Substitutions in a minibinder against a bacterial ester cyclase

Target, a bacterial ester cyclase: MTLKTIATRWIEEIWRPGDLATFFELHAAQFADRSPSDRPADREAYRQSILDLYAAFPDFFTVIDDLVCDEAAGKAAIRWTATGTHQGAFMGIEPTGRVITFHGIEIIRVVEDRIVERWGEWDGLVIYAQLTSSDALR

Starting minibinder, 82 residues: LRDRFRSADTPEDRRKIRDAIEVLIEFMRYLVDNNGGGLSPASIQRTIRDGRFLLRNFPSLTTPEQRREIESLVRELARRFR

Computed backbone of the complex, before any changes:
């Protein structure tokens, strides 16, 4: 598979509603989350964090805005937008029913057609502001 | 945060800044109470910089209590997440 194909499959099969059926196919056993926050960096902790997100936003749906591949490094950078309806506790806030818009960047590194590392960022303050109905940071 | 608020020239600008200050305080409390709340060290440093920016640039839009709390939260986050 090409690097572009792996990055596209990752967004479409993992970051859209479904059963995560291809998670273990796409992520190497030695996968390391380089943006783990307060969680372990291993593959299972990452998988659980995705399940936790879908518990809060069952309809979380991600679109690729830009995709940049560096074939020599085996890295893809993805600028993405997502939406989700706030239906479970998230960031200490009980469900509000609001539709939340997420923006972020992911970088993945791929070896032998499997993701071995990811770096990810999103704007937590902007997400939090939407959960609290503030228009100050929109 | 800096990119959104360069000045407080209008009543609407001032309202938005005051709202942003309140949201930022609540968010920093959440981060302290939840050991960084799932954010990367780089994202936590950006939140620290946002708190310092608001204190430095809009002191007339905060109460003394808010300023003390922001300073305390910034200090705690900086200590924990170098």
């Amino acid at each position: 598979m090409t690097l572009k194909t792996i990055a596209t499959r990752w967004i479409e099969e993992i970051w859209r509603p479904g059963d995560l059926a291809t998670f273990f196919e796409l992520h190497a056993a030695q996968f390391a989350d380089r943006s783990p926050s307060d969680r372990p960096a291993d593959r299972e902790a990452y998988r659980q964090s995705i399940l936790d997100l879908y518990a809060a936003f069952p309809d979380f749906f991600t679109v690729i805005d830009d995709l940049v591949c560096d074939e020599a490094a085996g890295k893809a950078a993805i600028r993405w937008t997502a939406t989700g309806t706030h239906q479970g506790a998230f960031m200490g806030i009980e469900p509000t029913g609001r539709v939340i818009t997420f923006h972020g960047i992911e970088i993945i590194r791929v070896v032998e057609d499997r993701i071995v590392e990811r770096w990810g960022e999103w704007d937590g303050l902007v997400i939090y502001a939407q959960l609290t109905s503030s228009d100050a940071l929109r | 945060l800096r990119d959104r608020f360069r000045s407080a020239d209008t009543p609407e600008d001032r309202r938005k800044i005051r709202d942003a200050i309140e949201v930022l305080i609540e968010f920093m409390r959440y981060l302290v109470d939840n050991n960084g709340g799932g954010l990367s060290p780089a994202s936590i440093q950006r939140t620290i910089r946002d708190g310092r920016f608001l204190l430095r640039n809009f002191p007339s839009l905060t109460t003394p209590e808010q300023r003390r709390e922001i300073e305390s939260l910034v200090r705690e986050l900086a200590r924990r997440f170098r």

The site centres on a target helix bearing Gly124, Leu125, Tyr128 and Ala129. The binder's first helix lies against it and also reaches target loop residues Met91, Asp135, Ala136 and Leu137. The loop after that binder helix and the start of the second helix meet a more polar patch around target Ser37 and Glu121.

All structures and binding effects here come from computation, not from experiment. Each design makes one substitution in the current lead, the best design so far, which at first is the starting minibinder.

1. Glu26, in the binder's first helix, rests against target Tyr128. What does E26V do? Prediction: Binding is expected to stay about the same, and the current lead is kept. Val26 also rests against Tyr128, which suggests that this contact needs some hydrocarbon surface but not a negative charge.

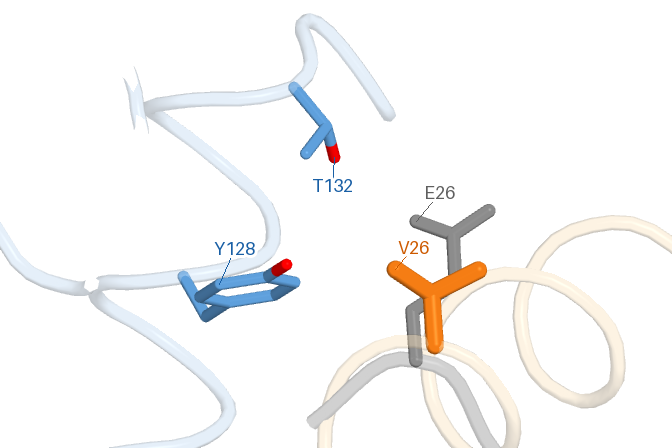
E26V beside target Tyr128 and Thr132, with the old side chain in gray, the new one in orange and target residues in blue. In every panel, a dashed line is a polar contact in that particular model; the discussion ignores those that don't recur across predictions.

2. Phe27, in the same binder helix, lies against target Gly124, Leu125 and Tyr128. How does F27S compare? Prediction: This design is expected to be a weaker binder. It has no reliable modelled position on the target. Glycine leaves room on a helix surface for a ring to approach, and a small, polar serine probably leaves that space empty.

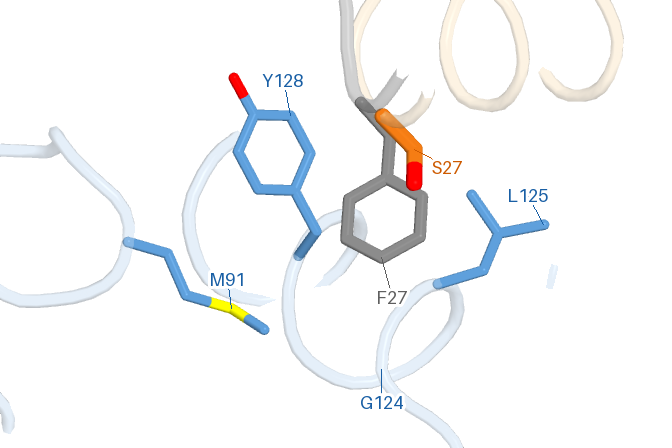
F27S overlaid on the earlier design's pose, with target Met91, Gly124, Leu125 and Tyr128.

3. What follows from R15G, given that Arg15 in the binder's first helix forms a salt bridge with target Asp135? Prediction: A weaker binder is expected, and its placement is uncertain. Glycine cannot pair with the aspartate and also tends to loosen a helix, so either effect could contribute.

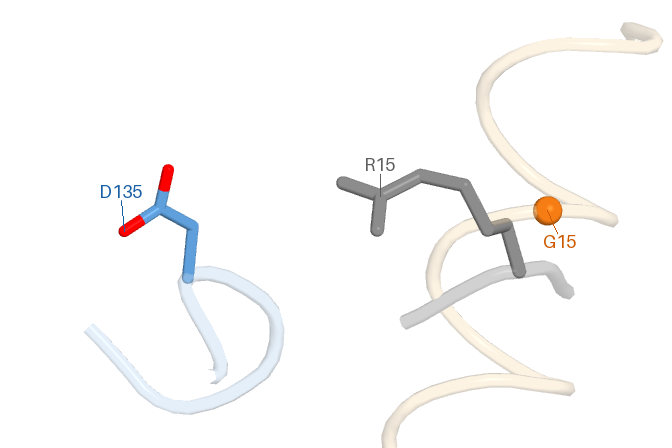
R15G shown with target Asp135.

4. Tyr30, late in the binder's first helix, touches target Met91 and Tyr128. What is the effect of Y30W? Prediction: The design is expected to be a much stronger binder and becomes the current lead. Trp30 gives up Tyr128 but stays against Met91 and hydrogen-bonds to its backbone. Elsewhere, the backbone of binder Gly38 switches its hydrogen bond from target Ser37 to Asp38. Target Ser37 gains a backbone-to-backbone hydrogen bond with binder Leu39 and a contact with binder Phe81. The indole's broad face and NH donor plausibly suit the Met91 loop, though the changes around Ser37 may share the credit.

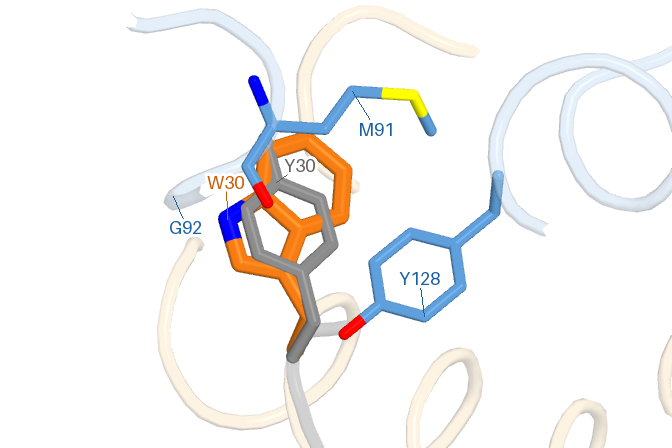
Y30W near target Met91, Gly92 and Tyr128.

5. Phe5, in the binder's opening loop, leans on target Leu137. How does F5Y fare? Prediction: No real change in binding is expected, so the current lead stays. Tyr5 keeps the Leu137 contact, suggesting that either ring serves. Binder Arg4 trades its hydrogen bond to the Leu137 backbone for a salt bridge with target Asp123, and binder Lys16 loses touch with target Ala136.

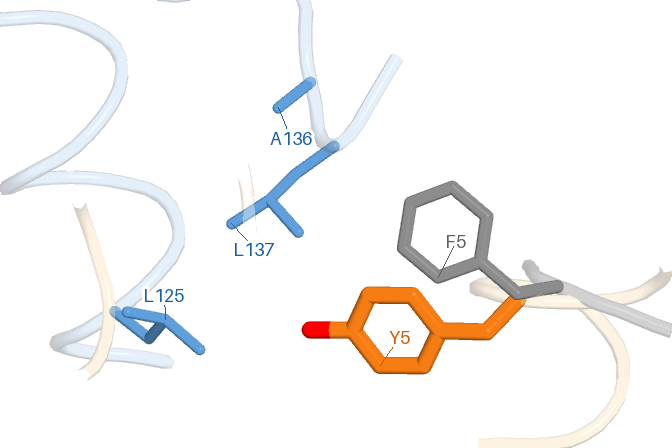
F5Y with target Leu125, Ala136 and Leu137.

6. Binder Arg15 pairs with target Asp135 in the current lead too. What happens with R15Y? Prediction: This design is expected to be a much weaker binder, and no dependable arrangement of the complex emerges. Since neither tiny glycine nor bulky tyrosine stands in for arginine, the positive charge is probably what matters.

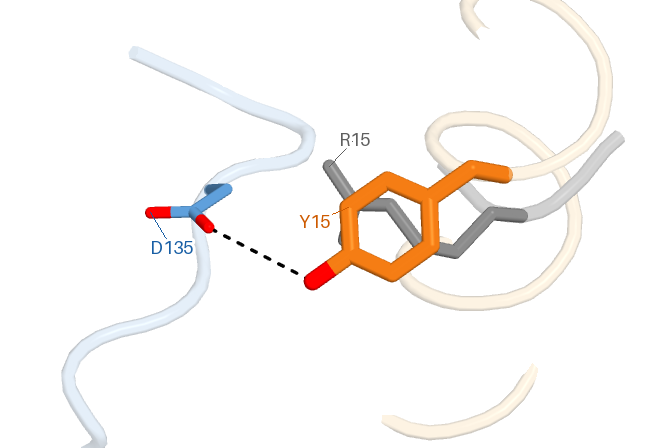
R15Y alongside target Asp135.

7. Ser40, in the loop after the binder's first helix, touches target Ser35 and hydrogen-bonds to target Glu121. What does S40D bring? Prediction: A much weaker binder is expected. Its contacts cannot be assigned with confidence, but aspartate replaces a hydrogen-bond donor with a negative charge beside Glu121, making repulsion a likely cause.

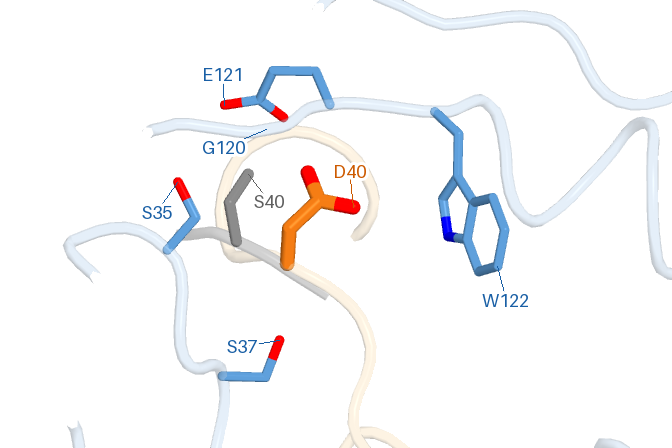
S40D among target Ser35, Ser37, Gly120, Glu121 and Trp122.

8. Binder Glu26 still rests against target Tyr128. How does E26F affect binding? Prediction: The result is expected to be a much weaker binder, with no well-defined place on the target. Valine removes the same charge without an evident cost, so the likelier problem is a large, rigid ring crowding the space beside Tyr128.

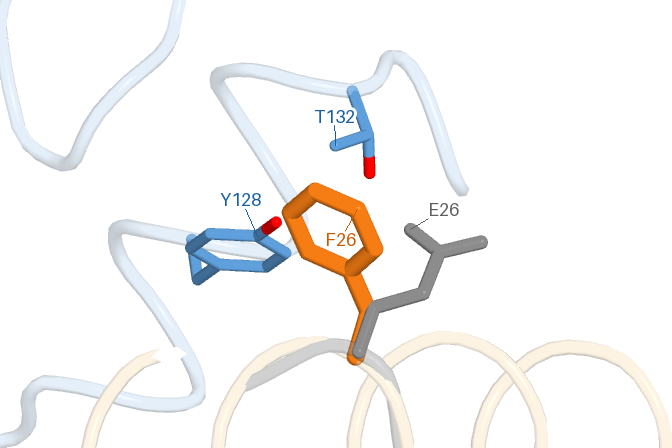
E26F overlaid on the earlier design's pose, with target Tyr128 and Thr132.

9. Ser43, early in the binder's second helix, hydrogen-bonds to target Glu121. What comes of S43R? Prediction: It is expected to give a much weaker binder. The modelled complex is too uncertain to show new contacts. Although arginine complements glutamate in charge, it may be too long for a spot where serine already reaches the target.

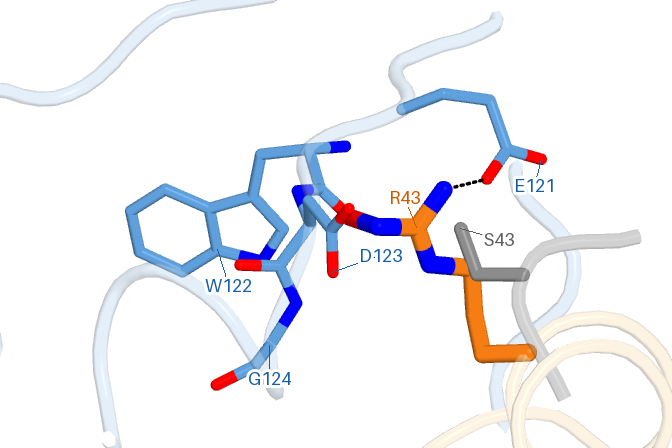
S43R with target Glu121, Trp122, Asp123 and Gly124.

10. Pro41, at the start of the binder's second helix, only grazes target Ser35. Where does P41Q leave the design? Prediction: It is expected to be a weaker binder. Gln41 finds no lasting partner. Binder Gly38 loses its hydrogen bond to target Asp38, while target Ser37 loses both its backbone pairing with binder Leu39 and its contact with binder Phe81. A long, flexible residue here may unsettle the neighbouring binder loop.

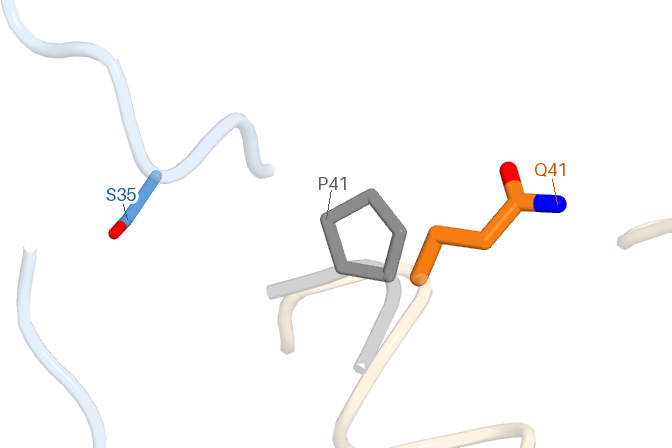
P41Q shown with target Ser35.

11. Leu24, in the binder's first helix, makes a hydrophobic contact with target Leu125. What does L24Y do? Prediction: A much weaker binder is expected, and the design cannot be placed reliably. Tyrosine is longer, flatter and more polar than leucine, and probably fits poorly where the helices meet.

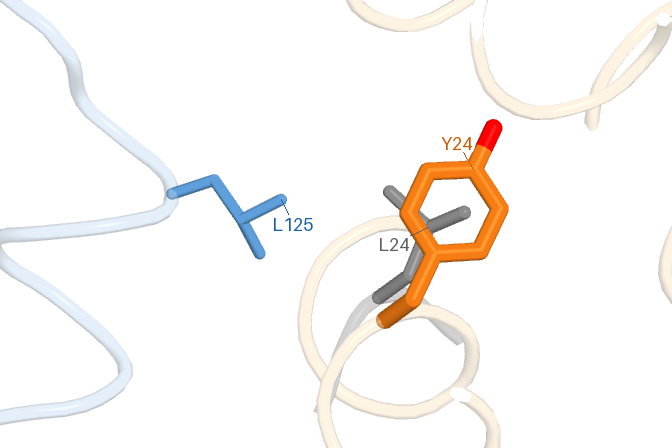
L24Y beside target Leu125.

12. How does S40T compare with the current lead, in which binder Ser40 touches target Ser35 and hydrogen-bonds to target Glu121? Prediction: The design is expected to be a weaker binder. Thr40 keeps both interactions and also presses against Glu121, so the contacts do not explain the drop. The extra methyl group may strain a closely fitted loop.

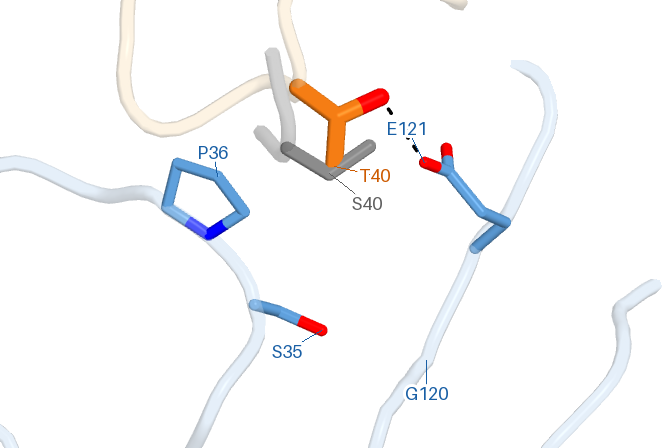
S40T among target Ser35, Pro36, Gly120 and Glu121.

13. Binder Phe27 now lies against target Met91, Gly124, Leu125 and Tyr128. What is the effect of F27Y? Prediction: A stronger binder is expected, and this design, which retains Trp30, becomes the current lead. Tyr27 touches the same residues, while binder Ser43 loses its hydrogen bond to target Glu121. The ring's packing is preserved, but these contacts leave the benefit of the added hydroxyl unexplained.

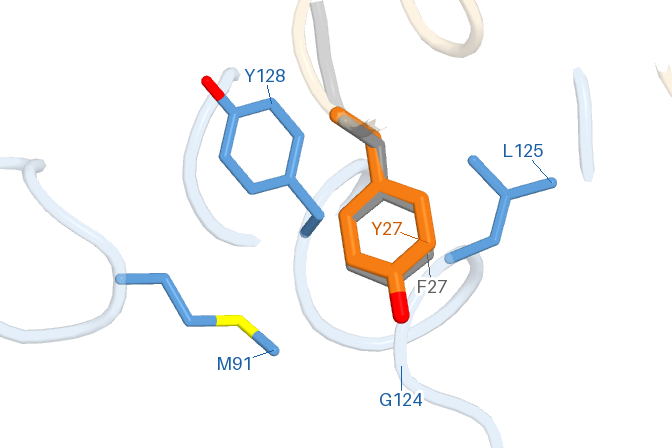
F27Y with target Met91, Gly124, Leu125 and Tyr128.

14. Binder Leu24 remains in contact with target Leu125. How does L24I fare? Prediction: This design is expected to be a much weaker binder. Ile24 still meets Leu125, and binder Ala20 gains a contact with target Leu137, so no lost contact accounts for the result. Taken with L24Y, it suggests a need for leucine's particular shape, as isoleucine branches closer to the backbone.

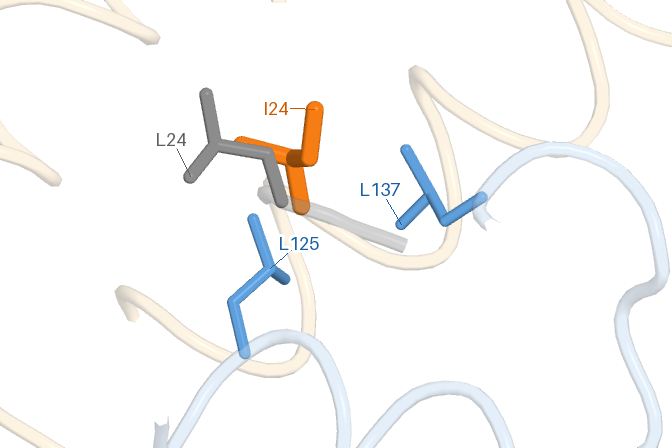
L24I near target Leu125 and Leu137.

15. Binder Tyr27 covers target Met91, Gly124, Leu125 and Tyr128. What happens with Y27V? Prediction: The substitution is expected to make a much weaker binder, with no trustworthy bound structure. Valine is hydrophobic but short, and like serine it probably cannot span the surface that a ring covers.

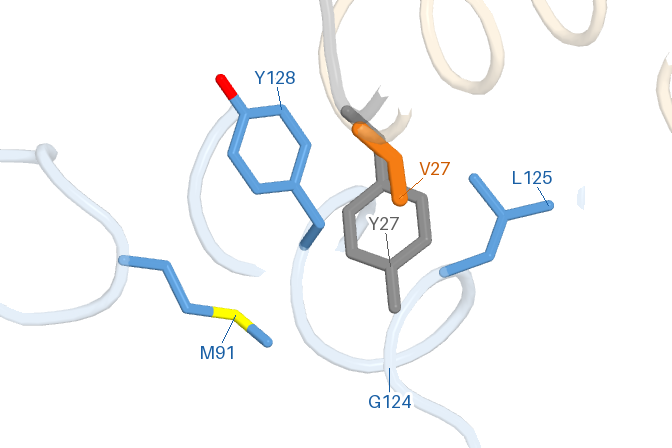
Y27V overlaid on the earlier design's pose, with target Met91, Gly124, Leu125 and Tyr128.

16. In the current lead, binder Pro41 sits against target Ser37. What does P41T bring? Prediction: The design is expected to be a stronger binder and takes over as the current lead. Thr41 only brushes target Ser35 and Ser37, and binder Ser40 loses its Ser35 contact. Farther off, binder Arg4 gains a salt bridge with target Asp123 and a contact with target Leu125, and binder Arg6 hydrogen-bonds to the backbone of target Arg138. The benefit may be indirect, with compact threonine letting the binder settle in a way that proline and glutamine do not.

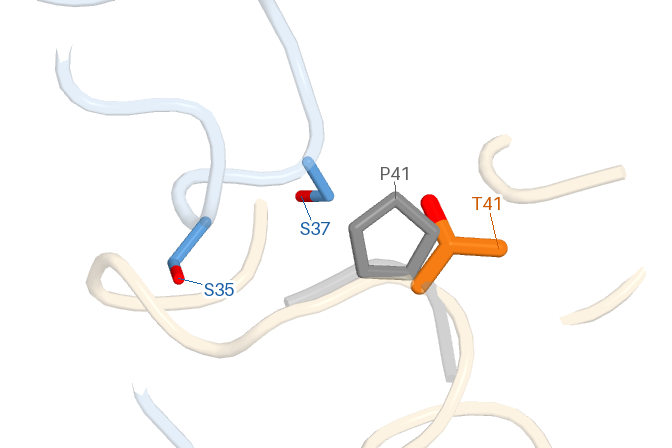
P41T beside target Ser35 and Ser37.

17. With Tyr27 and Thr41 now in the binder, its Glu26 continues to touch target Tyr128. What does E26F do in this setting? Prediction: Once again a much weaker binder is expected, and its position on the target is unresolved. The intervening substitutions apparently make no room for a ring here.

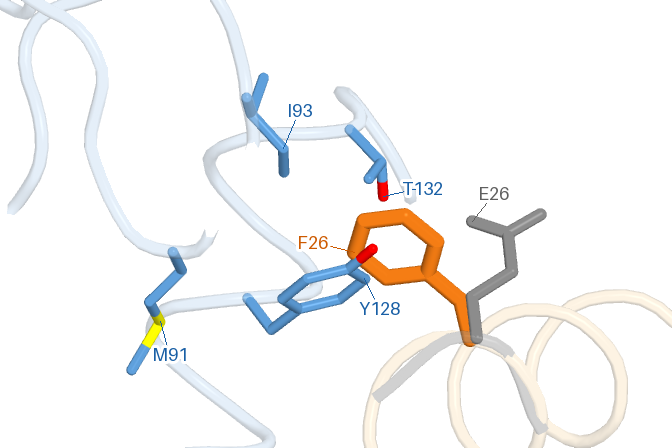
E26F overlaid on the earlier design's pose, with target Met91, Ile93, Tyr128 and Thr132.

18. Asp19, in the binder's first helix, lies near target Asp135, which is also negative. How does D19E compare? Prediction: It is expected to yield a weaker binder. Glu19 reaches target Ala136 but remains close to Asp135. Binder Arg4 leaves target Asp123 and Leu125 to touch target Leu137 and hydrogen-bond to its backbone, and binder Arg6 loses its bond to target Arg138. The losses probably outweigh the new contacts, while the like charges stay together.

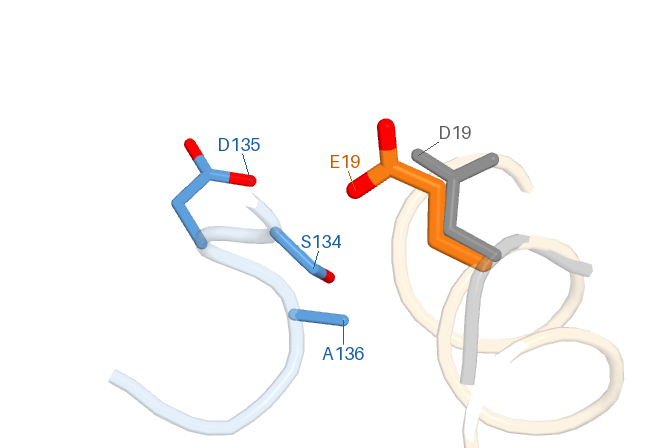
D19E with target Ser134, Asp135 and Ala136.

19. Binder Tyr27 lies against target Gly124, Leu125 and Tyr128 in the current lead. What comes of Y27Q? Prediction: This design is expected to be a much weaker binder. It is modelled in a different pose, with Gln27 against target Phe61. A flexible, polar amide probably cannot replace the ring that seats the binder on the target helix.

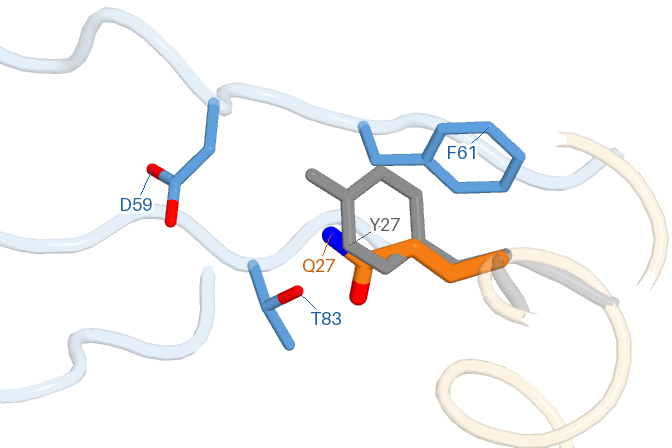
Y27Q with the earlier binder overlaid on the variant's pose, showing target Asp59, Phe61 and Thr83.

The best design overall is design 16, which carries Y30W, F27Y and P41T. It is expected to be a much stronger binder than the starting minibinder, and its interface is predicted with confidence.

Final sequence: LRDRFRSADTPEDRRKIRDAIEVLIEYMRWLVDNNGGGLSTASIQRTIRDGRFLLRNFPSLTTPEQRREIESLVRELARRFR

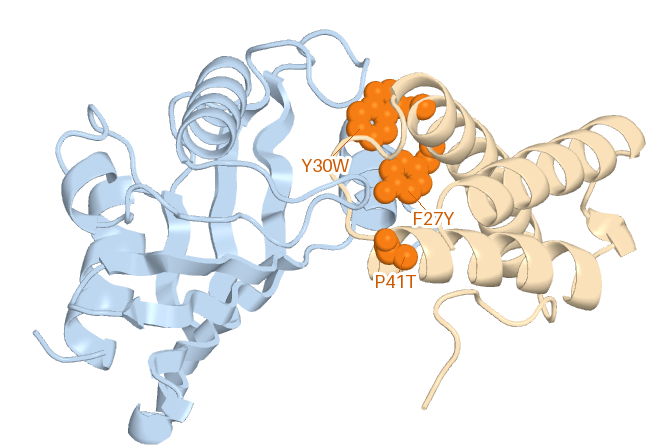
The whole final complex, with the target in pale blue, the binder in pale orange and the substituted side chains Tyr27, Trp30 and Thr41 as orange spheres.

The predictions favor a binder whose first helix presents a closely fitted, largely hydrophobic face. They call for an aromatic ring at binder position 27, preferably tyrosine, over target Gly124, Leu125 and Tyr128, along with tryptophan at 30 against target Met91 and leucine at 24 against target Leu125. Binder position 26 accepts glutamate or valine, and position 5 accepts phenylalanine or tyrosine.

Around that face, they favor binder Arg15 opposite target Asp135, a small hydrogen-bond donor, serine, at 40 for target Glu121, and threonine at 41. In the final model, the backbone of binder Leu39 also holds target Ser37, and binder Arg4 and Arg46 pair with target Asp123, although no substitution tests those binder residues directly.

The predictions disfavor removing the ring at binder position 27 or the positive charge at 15, placing a ring at 24 or 26, and putting an acid at 40. They also disfavor the longer glutamine at 41 and arginine at 43. Even the conservative substitutions L24I, S40T and D19E are expected to weaken binding, so this site appears to select for side-chain shape as well as chemical class.